Tuning a minibinder against coenzyme PQQ synthesis protein D

The site on coenzyme PQQ synthesis protein D from Methylacidimicrobium poses a mixed chemical problem. Its strands present polar backbone groups alongside aliphatic and aromatic side chains, while the neighbouring helices set hydrophobic residues among charged ones. A binder has to cover the greasy surface while compensating any polar groups it takes away from water.

The target sequence is: MDIAKRERLERAGEAVSTEIDGAIVILQTEDGIYYQLDGVGRRIWELLEEPASLEALVSALVAEFEVDKNRCLADTEALLGELLERRLVRRVGDFR

The starting design, an 86-residue minibinder, is: SEEEKEKAREELYRKYKKILEKLENGNDPELKELVNDFLKDVVEFYAKYSEPEYKKSPFGGIFGEAKGDKELAKFTAELFKALEKQ

The two are predicted to dock like this:
Amino acid sequence: MDIAKRERLERAGEAVSTEIDGAIVILQTEDGIYYQLDGVGRRIWELLEEPASLEALVSALVAEFEVDKNRCLADTEALLGELLERRLVRRVGDFR
Amino acid sequence: SEEEKEKAREELYRKYKKILEKLENGNDPELKELVNDFLKDVVEFYAKYSEPEYKKSPFGGIFGEAKGDKELAKFTAELFKALEKQ
Repeated sequence: MDIAKRERLERAGEAVSTEIDGAIVILQTEDGIYYQLDGVGRRIWELLEEPASLEALVSALVAEFEVDKNRCLADTEALLGELLERRLVRRVGDFR
Repeated sequence: SEEEKEKAREELYRKYKKILEKLENGNDPELKELVNDFLKDVVEFYAKYSEPEYKKSPFGGIFGEAKGDKELAKFTAELFKALEKQ
């Protein structure tokens, strides 16, 4: 994975979302593909309402869900990689 | 059927125009909810007329993906942009 722990990520401007039946639904408006997140993935998306780093997301999730930090780090990094690949999330400052 | 799909798209287009017109008038307290409801309607359209692929999230949730209609996606993007200008 190529996500540094302190690198801040943010929702892509082309991704819009709303809550449906306890899940977050995200529409990528450039390609017209929609995605659905629930559980902890939903929570990660909520936390990204403001830019956040992998480290900050993991710290918040460990505090909220009482999960193993190393497991949480690996799972959060994997999800963020999926979100980056699909252009739902972008790196803050990559394009300065 | 294709006829049912096209009728549903036309209904979404009419709804999009109605919401856009209200956003141009600027003062409806329901505008944010109307735009979010439109996104929900578009998602339901995709669910009914597309075949989503679902993958398990790393945390055991659902990470599903379905291809949709680029025109409906553009309408949705325009509504959210107009809402931000409020």

Every structure and every effect on binding described here comes from computation, not experiment.

In the starting model, the binder's second strand pairs with a target strand. Binder I62, G64 and A66, followed by G68 in the next loop, make backbone hydrogen bonds to target D38, Q36, Y34 and G32, respectively. The binder's second and third helices lie across the target's strands, and its loop residues P58 and F59 rest against the target's helices. Each step mutates the working design, meaning the best one found up to that point.

The first step is K40E+A73Q, which, per the model, sharply lowers affinity for the target. Binder K40, in the second helix, originally lies against target T18 and I20, and binder A73, in the third, against target L27 and T29. The mutant cannot be placed reliably on the target, so there are no new contacts to read. Glutamine may be too large for the alanine's space, or the charge reversal may be costly, but the two are not separated. The starting design stays.

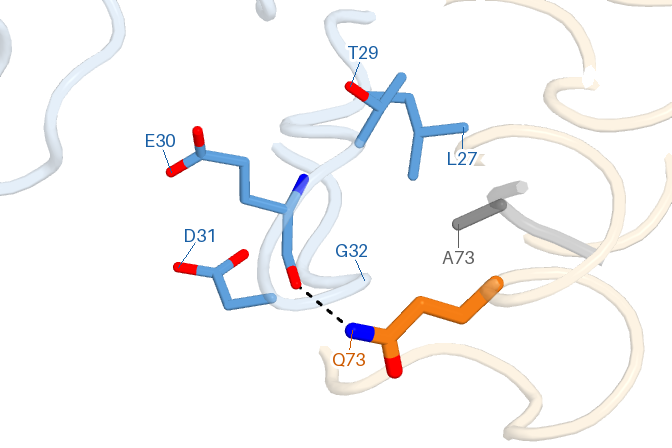
Binder mutation A73Q, with the old side chain in gray, the new one in orange, and target L27, T29, E30, D31 and G32 in blue. Here and below, any dashes link polar atoms that lie close in one sampled model; the description keeps to bonds found in a majority of the models.

Introduce A47M+F63M and what you get is an improvement in predicted binding. In the binder's second helix, A47 only grazes target Y34, whereas methionine reaches both Y34 and I20. On the binder's second strand, M63 keeps the phenylalanine's contacts with target L37 and R86 but gives up Y35 and L83. Nearby, binder Y46 gains a backbone hydrogen bond to target Y34, and binder V43 loses touch with that ring. A flexible nonpolar chain filling the space beside I20 and Y34 is an attractive explanation, although neither mutation is tested alone. Both enter the working design.

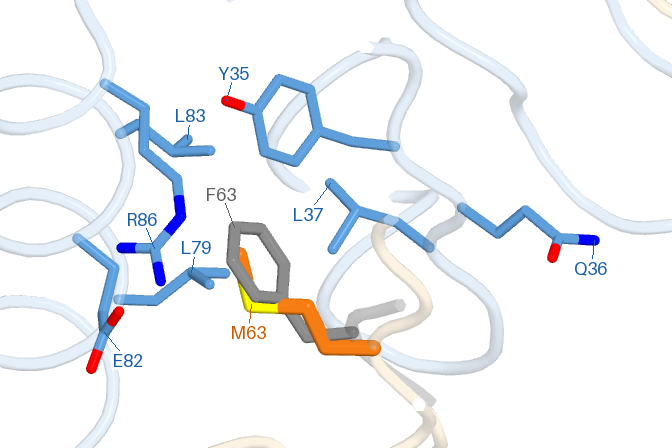
Binder mutation F63M among target Y35, Q36, L37, L79, E82, L83 and R86.

With L39I, the binder is predicted to hold the target less firmly. Binder L39, in the second helix, spans target V16, S17, T18 and L27; isoleucine retains only V16 and T18. The two side chains have the same composition, but isoleucine branches closer to the backbone, and that shape apparently covers this patch less well. A contact gained between binder F59 and target C72 does not make up the difference, and leucine stays.

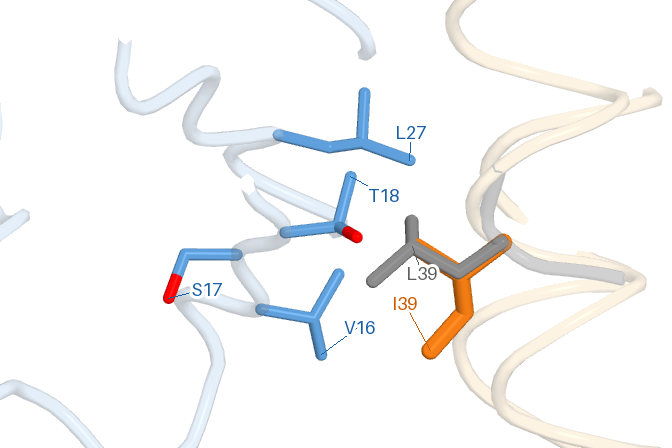
Binder mutation L39I beside target V16, S17, T18 and L27.

For the K55N variant, the computed affinity declines steeply. In the working design, K55 on the binder's first strand forms a salt bridge with target E82, although it also lies near the like charge of target R86. The shorter, neutral asparagine makes no lasting contact. The hydrogen bond from binder Y46 to target Y34 disappears too, as does the contact of binder M47 with target I20. The attraction to E82 seems to be worth more than any relief from R86, and lysine is kept.

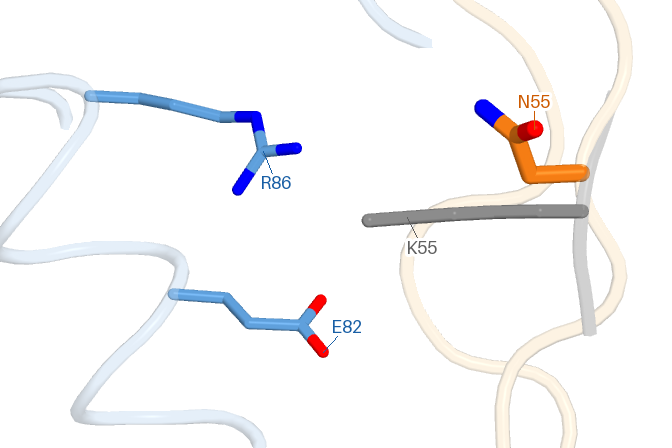
Binder mutation K55N near target E82 and R86.

The model flags V42I as an affinity loss. This position in the binder's second helix only brushes target L27, whether it holds valine or the larger isoleucine. The contacts do not explain the result, and the mutation is dropped.

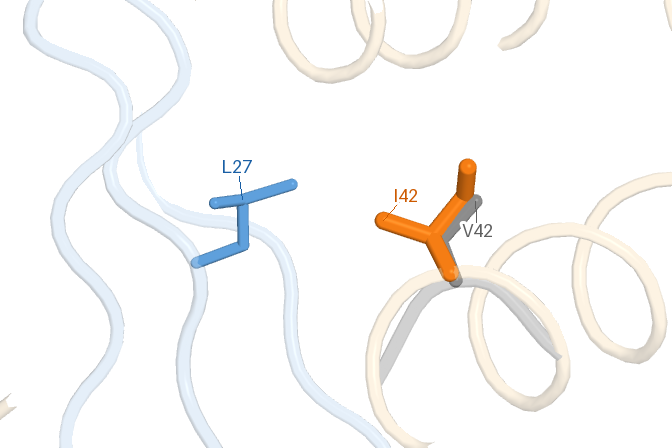
Binder mutation V42I near target L27.

According to the model, A66L greatly lowers affinity for the target. Binder A66 both pairs with the backbone of target Y34 and nestles against that residue. Leucine preserves the hydrogen bond but loses the packing. Around it, binder V42 and V43 come into contact with Y34, while binder Y46 loses target L27 and its hydrogen bond to Y34, and binder M47 loses target I20. This looks like a bulky side chain disturbing the seating of the second helix. Alanine remains.

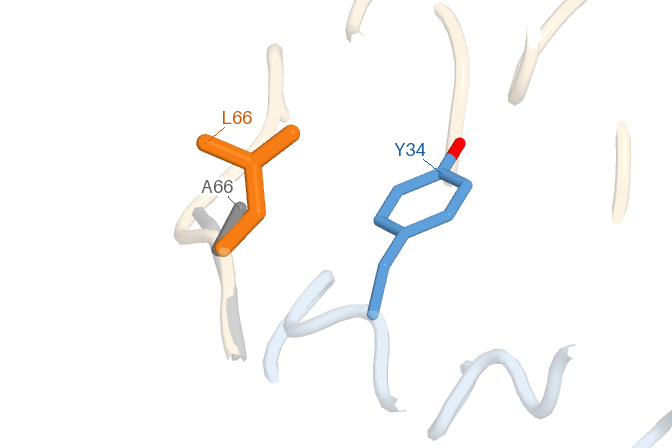
Binder mutation A66L beside target Y34.

Introduce K67E and you get essentially no shift in predicted binding. Either residue at this position on the binder's second strand makes only glancing contact with target G32 and I33. Tolerance of a full charge reversal suggests that the side chain contributes little to the interface. The working design keeps K67.

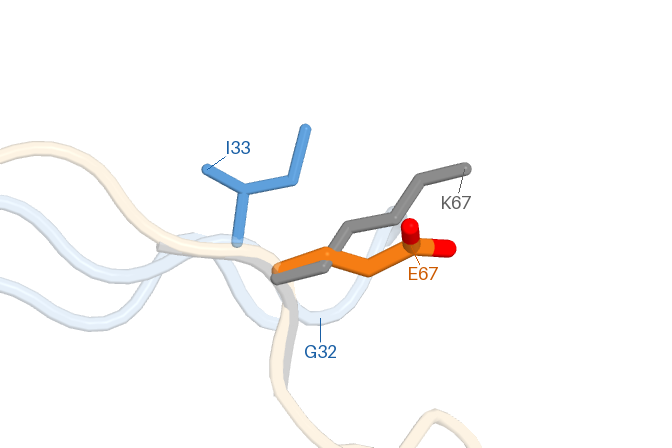
Binder mutation K67E near target G32 and I33.

With K55Q, the modelled binder holds the target less firmly. Glutamine is longer than asparagine and the penalty is smaller, but it too gives up the salt bridge to target E82 and finds no stable partner. Two neutral amides have now fallen short here, which points to the positive charge, probably together with lysine's reach, as the useful feature. K55 stays.

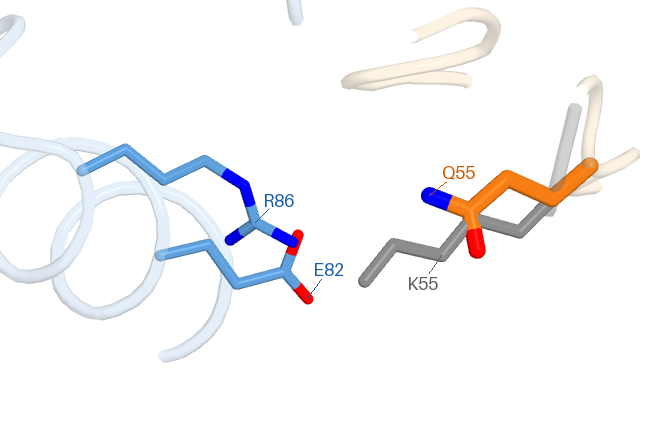
Binder mutation K55Q with target E82 and R86.

For the A77S variant, the predicted affinity holds about steady. Alanine and serine both sit against target T29 from the binder's third helix. There seems to be room for a small hydroxyl but no reward for it, and the mutation is not carried forward.

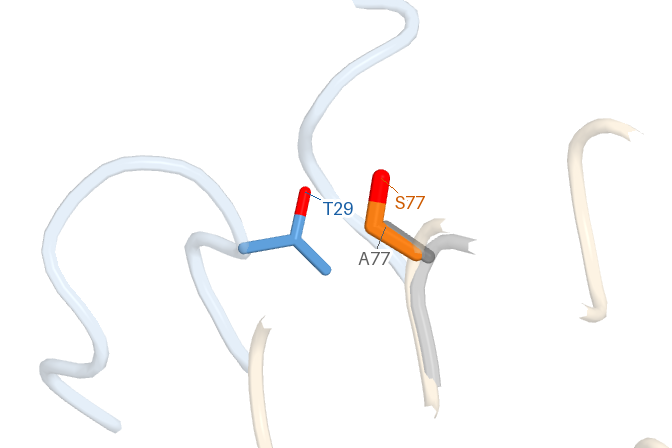
Binder mutation A77S beside target T29.

The calculation flags G64P+A66S for a loss of affinity. Both positions belong to the binder's pairing strand, where G64 bonds to the backbone of target Q36 and A66 to that of Y34. Both links vanish: P64 instead leans on Y34, and S66 has no persistent contact. Binder V43 gains contact with Y34, but the Y46 hydrogen bond and the contact of M47 with target I20 are lost. Proline lacks an amide hydrogen and fits poorly into a regular strand, so it is the natural suspect, though serine may contribute. Neither is kept.

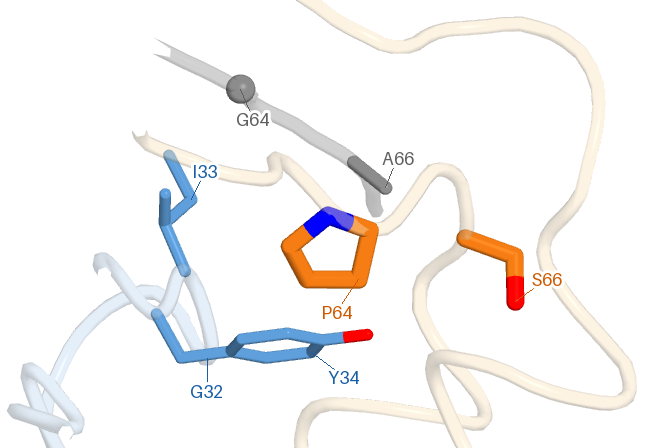
Binder mutations G64P+A66S, with the old binder overlaid on the new pose, beside target G32, I33 and Y34.

Per the model, K40L+A77I lowers affinity for the target. Binder K40 touches target T18 in the working design, and leucine adds I20, while binder I77 meets target T29 as alanine does. However, binder M47 loses I20, and Y46 loses its hydrogen bond to target Y34. Leucine may compete with M47 for the same surface, or isoleucine may crowd the third helix against the target. The pair is set aside.

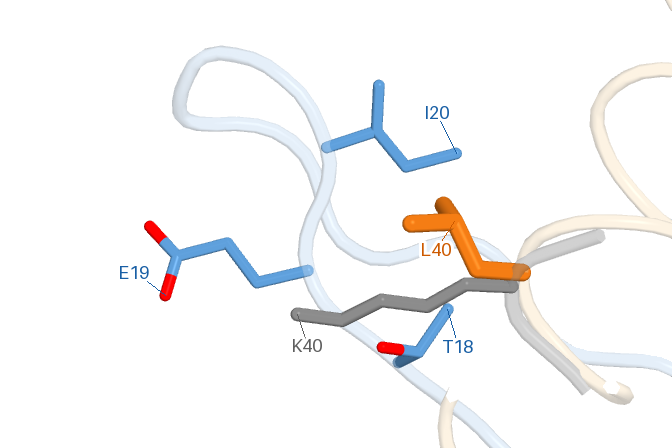
Binder mutation K40L alongside target T18, E19 and I20.

Introduce A66M and the result is a decline in computed binding. Unlike leucine, methionine keeps both the backbone hydrogen bond and the packing with target Y34, which may be why it costs less. Yet the binder's second helix rearranges in the same way: V42 and V43 meet Y34, Y46 loses target L27 and its hydrogen bond, and M47 loses target I20. Both larger residues suggest a space sized for alanine, which stays.

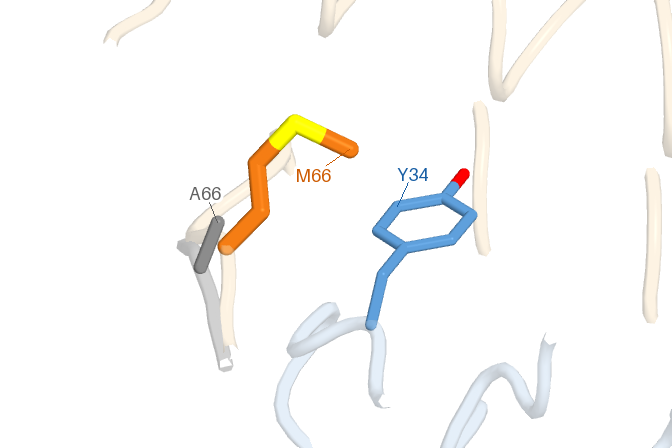
Binder mutation A66M next to target Y34.

With I62A+E65D, the binder is expected to hold the target less firmly. Both mutations lie on its second strand. Position 62 keeps its backbone hydrogen bond to target D38. Binder E65 lies along target I33 and Y35 and forms a salt bridge with R86, whereas aspartate, one methylene shorter, retains only Y35. The binder's Y46 hydrogen bond also goes. Lost reach at 65 is a plausible cause, but replacing a good strand former at 62 could matter too. The working design is unchanged.

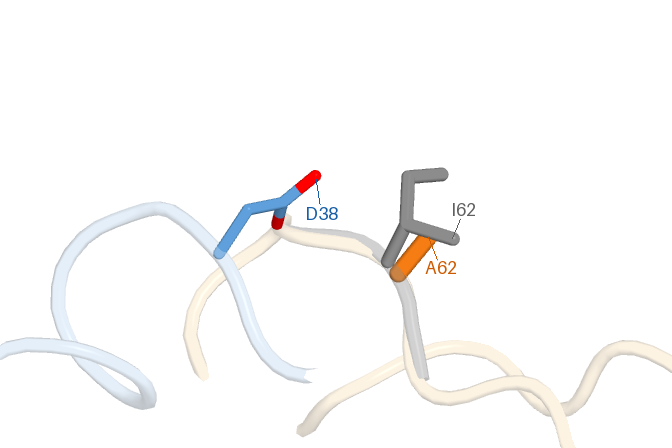
Binder mutation I62A near target D38.

For the S50T variant, the predicted affinity improves. Serine, in the loop after the binder's second helix, hardly reaches target Y34, while threonine hydrogen-bonds to it. The added methyl group may help hold the hydroxyl in a suitable orientation. Binder V43 also gains contact with target T18. The Y46 backbone hydrogen bond is lost here as well, so its disappearance in earlier steps need not be what hurt them. T50 joins M47 and M63 in the working design.

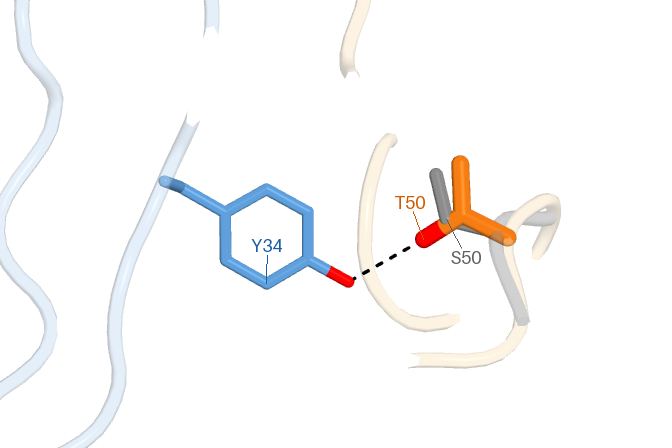
Binder mutation S50T beside target Y34.

The model flags Y46M as an affinity gain. From the binder's second helix, methionine touches the same target residues as tyrosine, L27 and Y34, and binder P52 now settles against Y34 too. A slimmer, more flexible side chain may let the neighbouring loop close around the target's ring. M46 is carried forward.

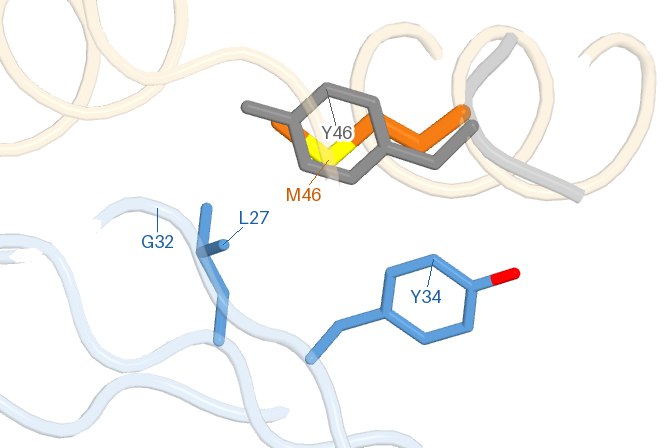
Binder mutation Y46M with target L27, G32 and Y34.

By the model's estimate, Y54F+A77V lowers affinity severely. Y54, on the binder's first strand, both lies against target Q36 and hydrogen-bonds to it; phenylalanine, lacking the hydroxyl, keeps only the packing. Binder V77 still meets target T29. Farther off, binder P58 loses target A78 and L79, and binder F59 loses target I44. The hydroxyl may help position that loop, but a branched residue at 77 also featured in an earlier unfavorable pair, so the blame cannot be assigned. Both mutations are dropped.

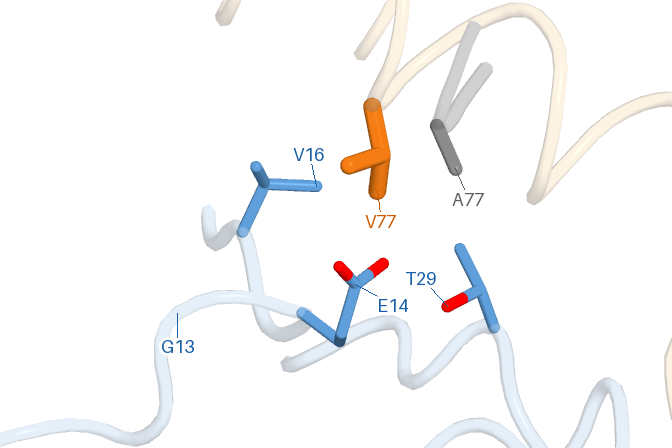
Binder mutation A77V near target G13, E14, V16 and T29.

Introduce F75M+T76V and there is no appreciable shift in predicted binding. In the binder's third helix, position 75 makes no sustained target contact with either side chain. Binder T76 skims target V16 and L27, and valine sits more closely against L27, without a net benefit for the pair. Neither is adopted.

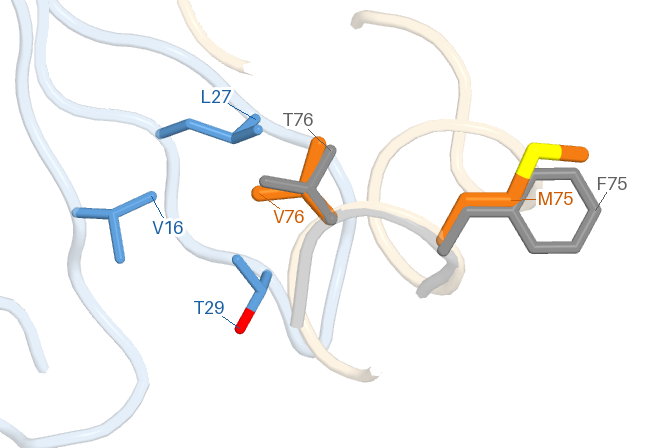
Binder mutations F75M+T76V with target V16, L27 and T29.

The best design overall carries Y46M+A47M+S50T+F63M and is predicted to bind far better than the start, with a confidently modelled interface. Its sequence is: SEEEKEKAREELYRKYKKILEKLENGNDPELKELVNDFLKDVVEFMMKYTEPEYKKSPFGGIMGEAKGDKELAKFTAELFKALEKQ

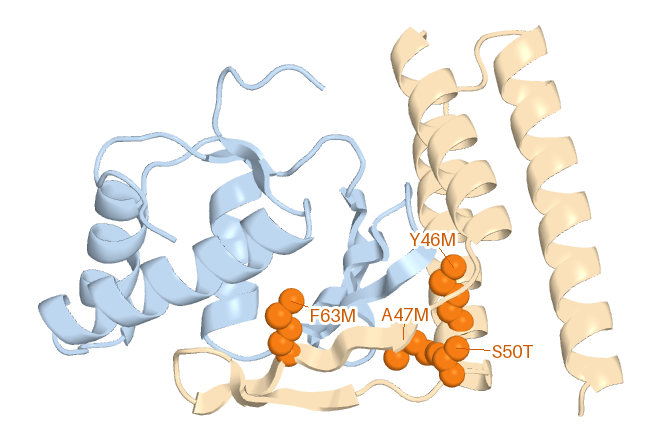
The whole final complex, with the target in pale blue, the binder in pale orange, and side chains that differ from the start as orange spheres.

For this target, the predictions favor an intact backbone pairing through binder positions 62, 64, 66 and 68, with a close fit around target Y34. That fit uses a small alanine at 66, flexible methionine at 46, a hydrogen-bonding threonine at 50, and methionine at 47, whose benefit is seen only together with M63. Leucine suits position 39 over target V16 and L27. Binder P58 and F59 cover the target's helices, though neither is varied. The favored designs also keep polar side chains that reach their partners: binder K55 to target E82 and, on the less direct evidence of paired mutations, E65 to R86 and Y54 to Q36.

The predictions disfavor bulk at binder position 66, neutral amides at 55 and isoleucine at 39 or 42. Paired mutations also caution against proline in the pairing strand, replacing K40, enlarging A73 or placing a branched side chain at 77. Extra hydrophobic bulk is no general remedy here: the modelled gains come from side chains that fit the available space while the strand pairing and salt bridges stay in place.